Engineer: The target is an acyl carrier protein from the PVC group, possibly one domain of it, with this sequence: MTEEKLESRLKKMVVRRLFMKIDPDSIDAGKSLVDDYGVDSVSLLELVVGLEEEFGIKVEDQEFDVNNFRTIEALAEFVRSKQQPS

The starting design is a 91-residue minibinder: SPPMSREDLERFIRAVLKLLAELESDELIERLADFLLQFVERKRIDADEVEEVLEELAEELAEEYGGEEFRRKFEVFMREFRERRRRRAAQ

How does it sit?

Analyst: All the structures and outcomes here are computed, and none is measured. The binder lays its first two helices against the target. In the middle, its F12, A15, L19, F35 and F39 cover a hydrophobic patch that includes the target's L45, V49 and F64. Salt bridges surround that patch. From helix 1, D8, R11 and R14 pair with the target's K58, E52 and D61, respectively. From helix 2, R31 pairs with the target's D40, and R42 and K43 with its E53.

Engineer: Is the R14V candidate worse at binding than the starting design?

Analyst: No, it is predicted to be equivalent, so the baseline stays. The binder's R14 rests against the target's D61 and forms a salt bridge with it, whereas the short, neutral valine makes no lasting contact. The binder's R11 now packs against D61, which may compensate.

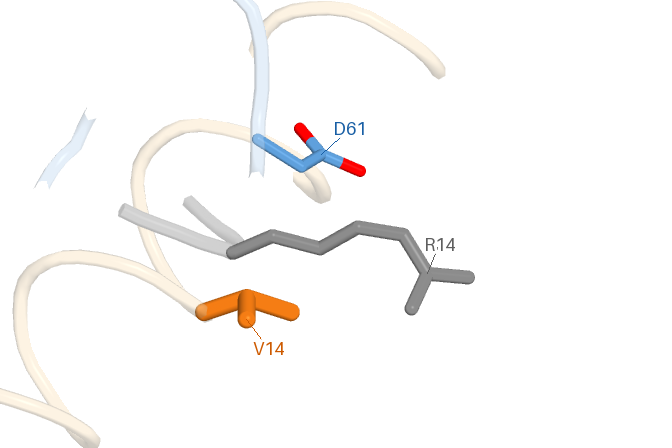
R14V is shown beside the target's D61, with the old side chain gray, the new one orange and target residues blue. Here and below, any dashes link polar atoms that lie close in one sampled model; a bond that most other predictions lack is treated as absent in the text.

Engineer: Do D8E and F35N together push affinity up or down?

Analyst: Far down, by prediction, and both are dropped. In the baseline, D8 pairs with the target's K58, and F35 in helix 2 lies against its L45 and E46. The candidate has no reliable pose, so its contacts are unknown. Glutamate keeps the charge while asparagine puts a small polar group where a hydrophobic ring was, so I suspect F35N, though the two aren't separated.

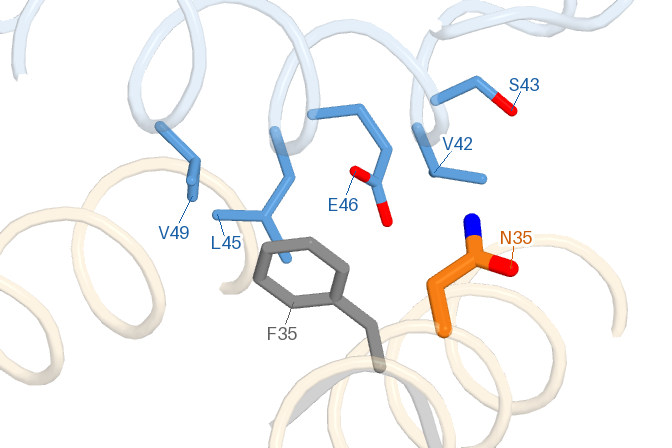
F35N is shown with the target's V42, S43, L45, E46 and V49.

Engineer: Imagine the baseline with only K18Q and E22D changed. How does its affinity compare?

Analyst: It is predicted to be lower, and neither is kept. Both sit in helix 1, where K18 only grazes the target's D61, Q62, F64 and D65, and E22 lies near the like-charged D65. The pair removes a positive charge beside an acidic stretch while keeping a negative one. That could be the cost, but no dependable pose emerges to check it against.

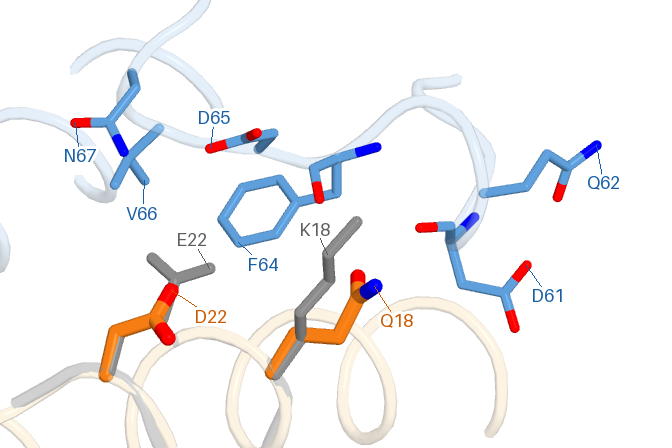
K18Q and E22D are laid onto the earlier pose, beside the target's D61, Q62, F64, D65, V66 and N67.

Engineer: Does F39Y weaken binding?

Analyst: No, it is predicted to bind better, and it becomes the baseline. Tyrosine in helix 2 packs against the target's V49 just as phenylalanine does. Its hydroxyl may suit the border between hydrophobic and charged surface, but no new hydrogen bond appears. The binder's E22 also loses its unfavorable approach to the target's D65, though the contacts don't fully explain the gain.

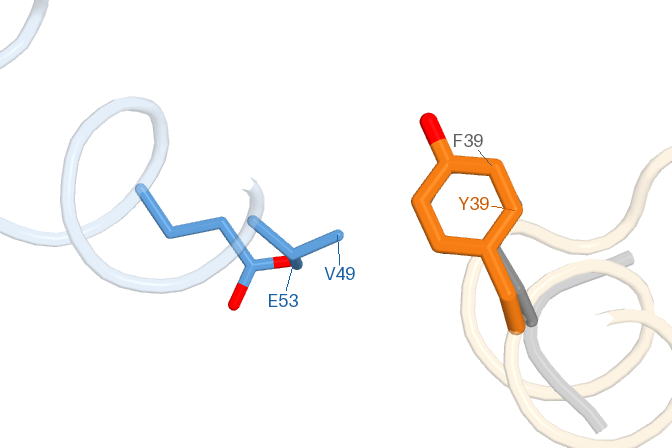
F39Y is shown with the target's V49 and E53.

Engineer: Which way does K43E move affinity?

Analyst: Sharply down in the prediction, so lysine stays. K43 in helix 2 forms a salt bridge with the target's E53, and the candidate has no trustworthy pose. Reversing the charge probably turns that attraction into repulsion.

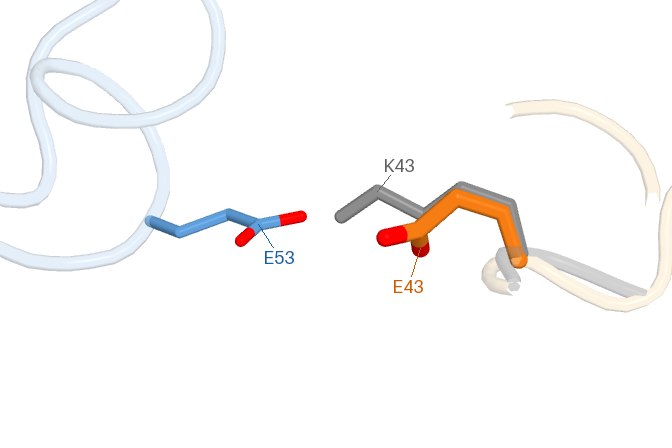
K43E is laid onto the earlier pose, beside the target's E53.

Engineer: Suppose the only differences are L32A and F35W. How does that compare?

Analyst: Predicted affinity is about the same, and the baseline is unchanged. Both are in helix 2, and alanine still touches the target's V42 as leucine does. Tryptophan keeps phenylalanine's contacts with the target's L45 and E46, extends to V42 and V49, and hydrogen-bonds to E46. The binder's R42 also stops crowding the target's like-charged R17. Shrinking L32 might offset these gains, or both substitutions might be neutral.

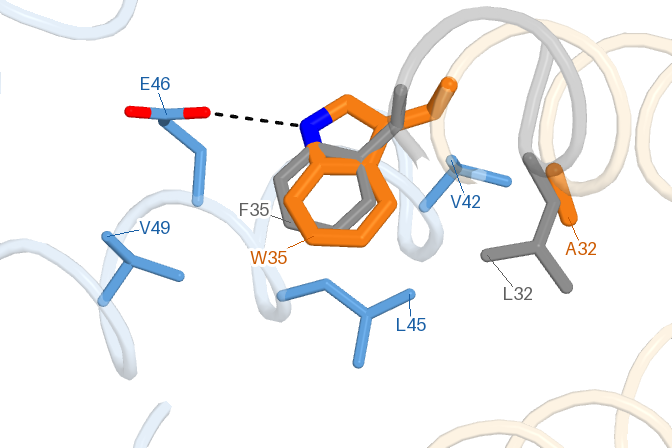
F35W and L32A are shown with the target's V42, L45, E46 and V49.

Engineer: Is R42N a poorer binder than the baseline?

Analyst: Yes, it is predicted to be worse and isn't kept. Although near the target's R17, this helix 2 arginine forms salt bridges with the target's E46 and E53 in the current baseline. Asparagine merely brushes E53, and the binder's K43 loses its bridge too. New contacts elsewhere, including a bridge from the binder's K18 to the target's D65, apparently don't make up the loss.

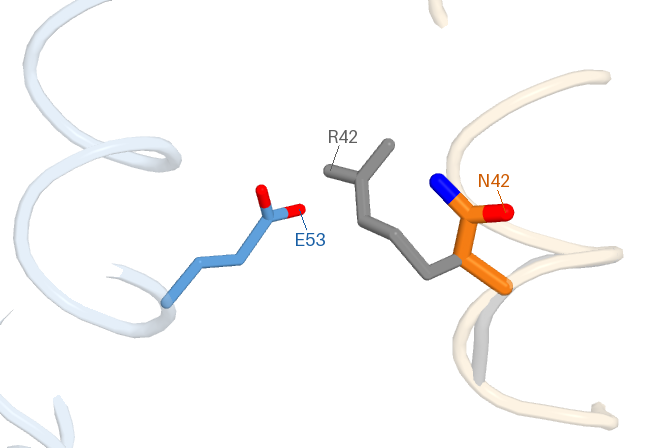
R42N is shown beside the target's E53, with the old binder laid onto the new pose.

Engineer: What is your view of R42Y with K43Q, up or down?

Analyst: Down by a large predicted margin, so both are discarded. The binder's R42 and K43 supply the positive charge facing the target's E46 and E53. Tyrosine and glutamine can hydrogen-bond but cannot form salt bridges. That is a likely reason, though no credible pose is available and I can't divide the loss between them.

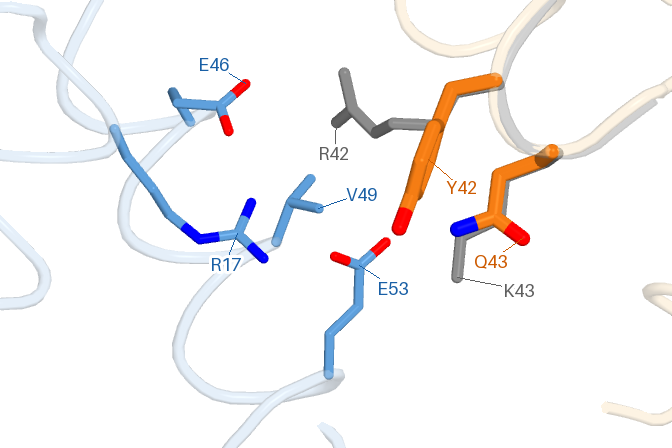
R42Y and K43Q are laid onto the earlier pose, beside the target's R17, E46, V49 and E53.

Engineer: Picture a candidate differing only by R11K. Where does its affinity fall?

Analyst: Below the baseline's, as modelled, so arginine stays. R11 in helix 1 pairs with the target's E52, hydrogen-bonds to the V59 backbone and packs against E60. Lysine only rests on the target's D61, the pose shifts, and the binder's K43 loses its bridge to E53. Charge alone seems insufficient here: arginine's longer reach and broad guanidinium group probably let it hold a side chain and the backbone together.

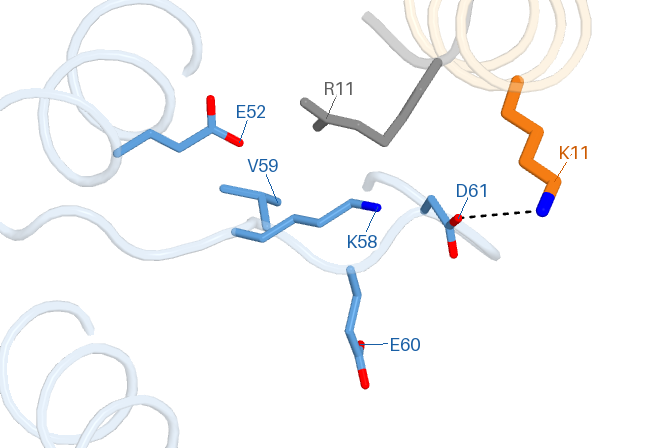
R11K is shown with the target's E52, K58, V59, E60 and D61.

Engineer: Does F35L bind less well?

Analyst: Yes, it is predicted to, and it is set aside. Leucine keeps the contact with the target's L45 and reaches V42, but gives up E46. Nearby, the binder's R31 takes over from L28 in packing against the target's D40. Leucine is still hydrophobic, so this spot appears to prefer the broader face of an aromatic ring.

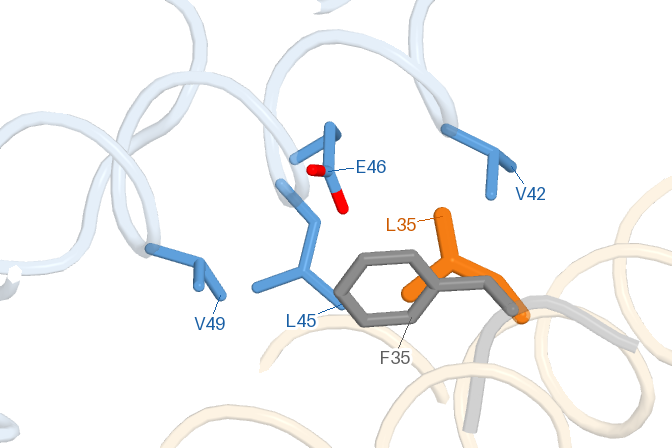
F35L is shown with the target's V42, L45, E46 and V49.

Engineer: Does R42L raise or lower affinity?

Analyst: It lowers predicted affinity greatly and isn't carried forward. No well-defined pose results. Leucine cannot replace arginine's bridges to the target's E46 and E53, and it offers those acids a nonpolar surface. Every replacement so far removes the charge and does worse, suggesting that the bridges outweigh any repulsion from the target's R17.

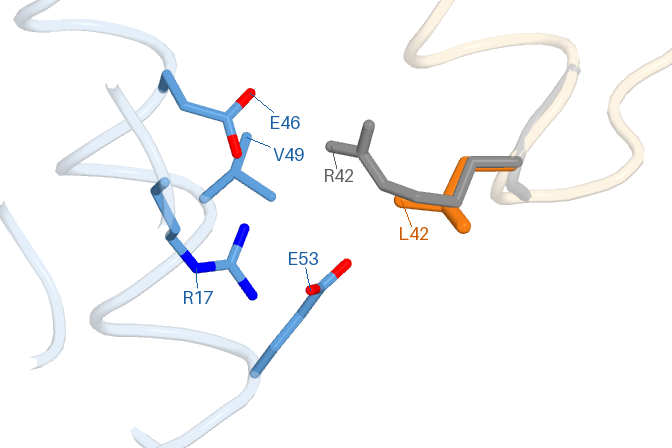
R42L is laid onto the earlier pose, beside the target's R17, E46, V49 and E53.

Engineer: Take a version with just A15M and F35W changed. How does it compare?

Analyst: Its predicted affinity is much higher, and both substitutions enter the baseline. By this stage A15 in helix 1 has no consistent target contact, whereas the long, flexible methionine reaches the target's V48, V59, D61 and F64. Tryptophan again spreads from L45 and E46 to V42 and V49, with a hydrogen bond to E46. The binder's K18 also settles against the target's F64. Filling unused hydrophobic space is a plausible explanation, but neither substitution is tested alone, so the credit belongs to the pair.

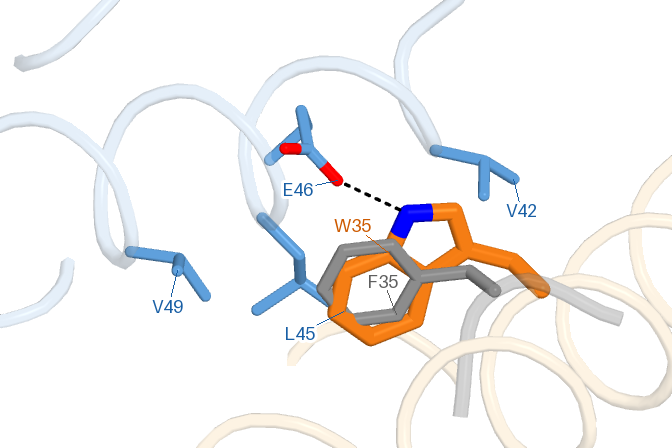
F35W is shown with the target's V42, L45, E46 and V49.

Engineer: Is the candidate with R11E and K18R worse at binding?

Analyst: Yes, far worse by prediction, and neither is kept. Glutamate loses R11's contacts with the target's E52, K58, V59 and E60, and just skims Q62. K18 packs on the target's F64 and hydrogen-bonds to its backbone, while arginine there finds no stable partner. The pose moves, breaking the bridge from the binder's D8 to the target's K58. Placing an acid near E52 is a likely cause, but K18R may contribute.

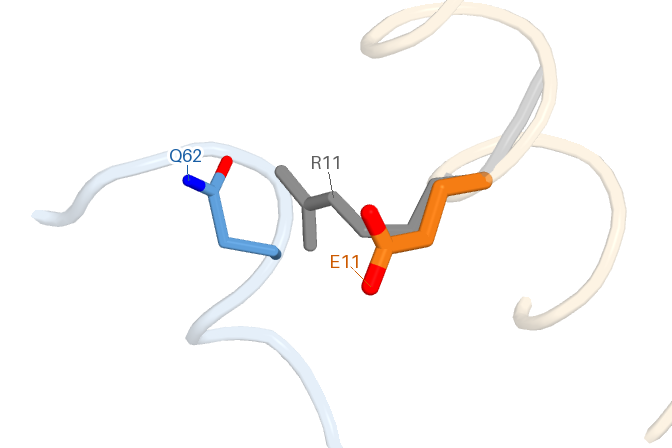
R11E is shown with the target's Q62, with the old binder laid onto the new pose.

Engineer: Does L23M tip affinity either way?

Analyst: Neither way, the prediction suggests, so the baseline holds. This binder loop position has only glancing contact with the target's S41 and V42, whichever residue occupies it. The binder's F12 and L19 pick up some packing, without evident benefit. The position is probably too peripheral for so mild a swap to matter.

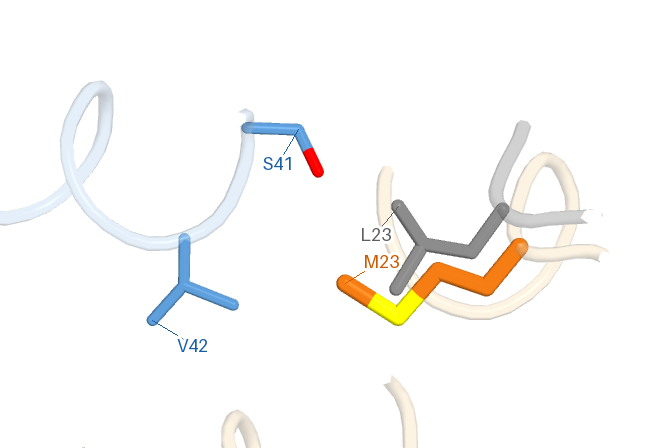
L23M is shown with the target's S41 and V42.

Engineer: And if the sole difference is L19I?

Analyst: Expected affinity is comparable, and leucine stays. In helix 1, isoleucine keeps the contacts with the target's S41 and L45 and trades V66 for F64, while the binder's V16 gains contact with L45. A similarly sized hydrophobic side chain seems to serve equally well.

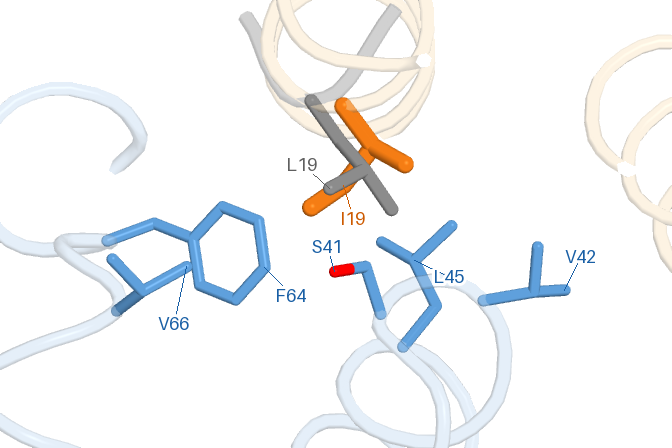
L19I is shown with the target's S41, V42, L45, F64 and V66.

Engineer: Do L28V and W35M together leave binding weaker?

Analyst: Yes, much weaker as computed, so neither is adopted. L28 in helix 2 only lightly meets the target's D40, S41 and V42, and valine just grazes V42. Methionine at 35 retains only the target's L45, losing the packing on V42, E46 and V49 and the hydrogen bond. Losing the ring is the likelier cause, consistent with F35L, although L28V isn't ruled out.

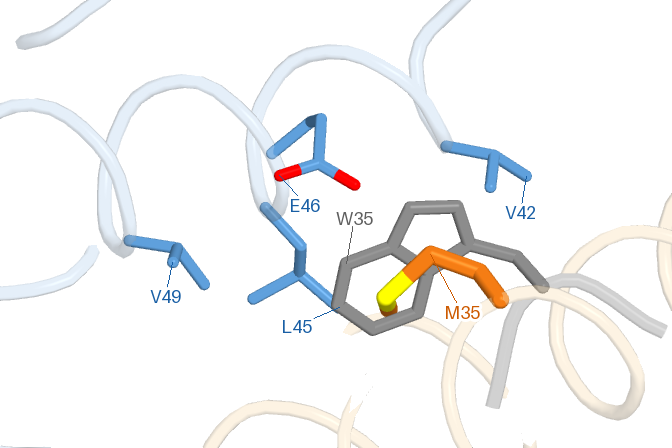
W35M is shown with the target's V42, L45, E46 and V49.

Engineer: Which design comes out best overall?

Analyst: The one carrying A15M, F35W and F39Y. It is predicted to bind far better than the start, and its modelled interface is well defined. Its sequence is: SPPMSREDLERFIRMVLKLLAELESDELIERLADWLLQYVERKRIDADEVEEVLEELAEELAEEYGGEEFRRKFEVFMREFRERRRRRAAQ

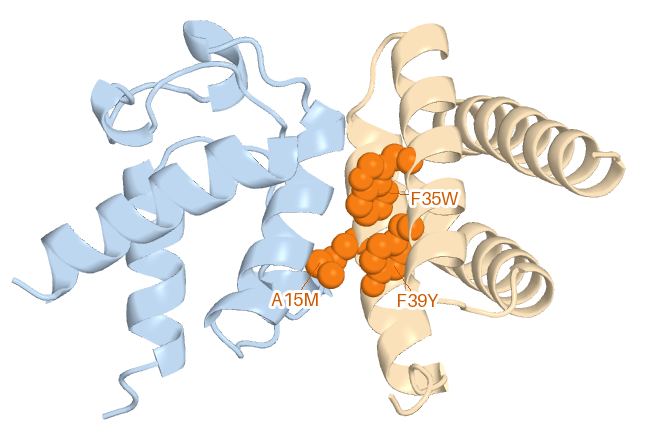
The whole final complex is shown with the target pale blue, the binder pale orange and the changed side chains as orange spheres.

Engineer: So what does this target want from a binder?

Analyst: The predictions favor a well-filled hydrophobic center flanked by positive charges. At the center, they favor the binder's M15 against the target's V48, V59 and F64, together with W35 across V42, L45, E46 and V49, and Y39 beside V49. At the edges, they favor arginine at binder position 11 for the target's E52 and V59 backbone, and the positive R42 and K43 for its E46 and E53. Binder positions 14, 19 and 23 tolerate the substitutions tried. The predictions argue against smaller, nonaromatic side chains at 35, removing the charge at 42, reversing it at 43, and replacing R11, even with lysine.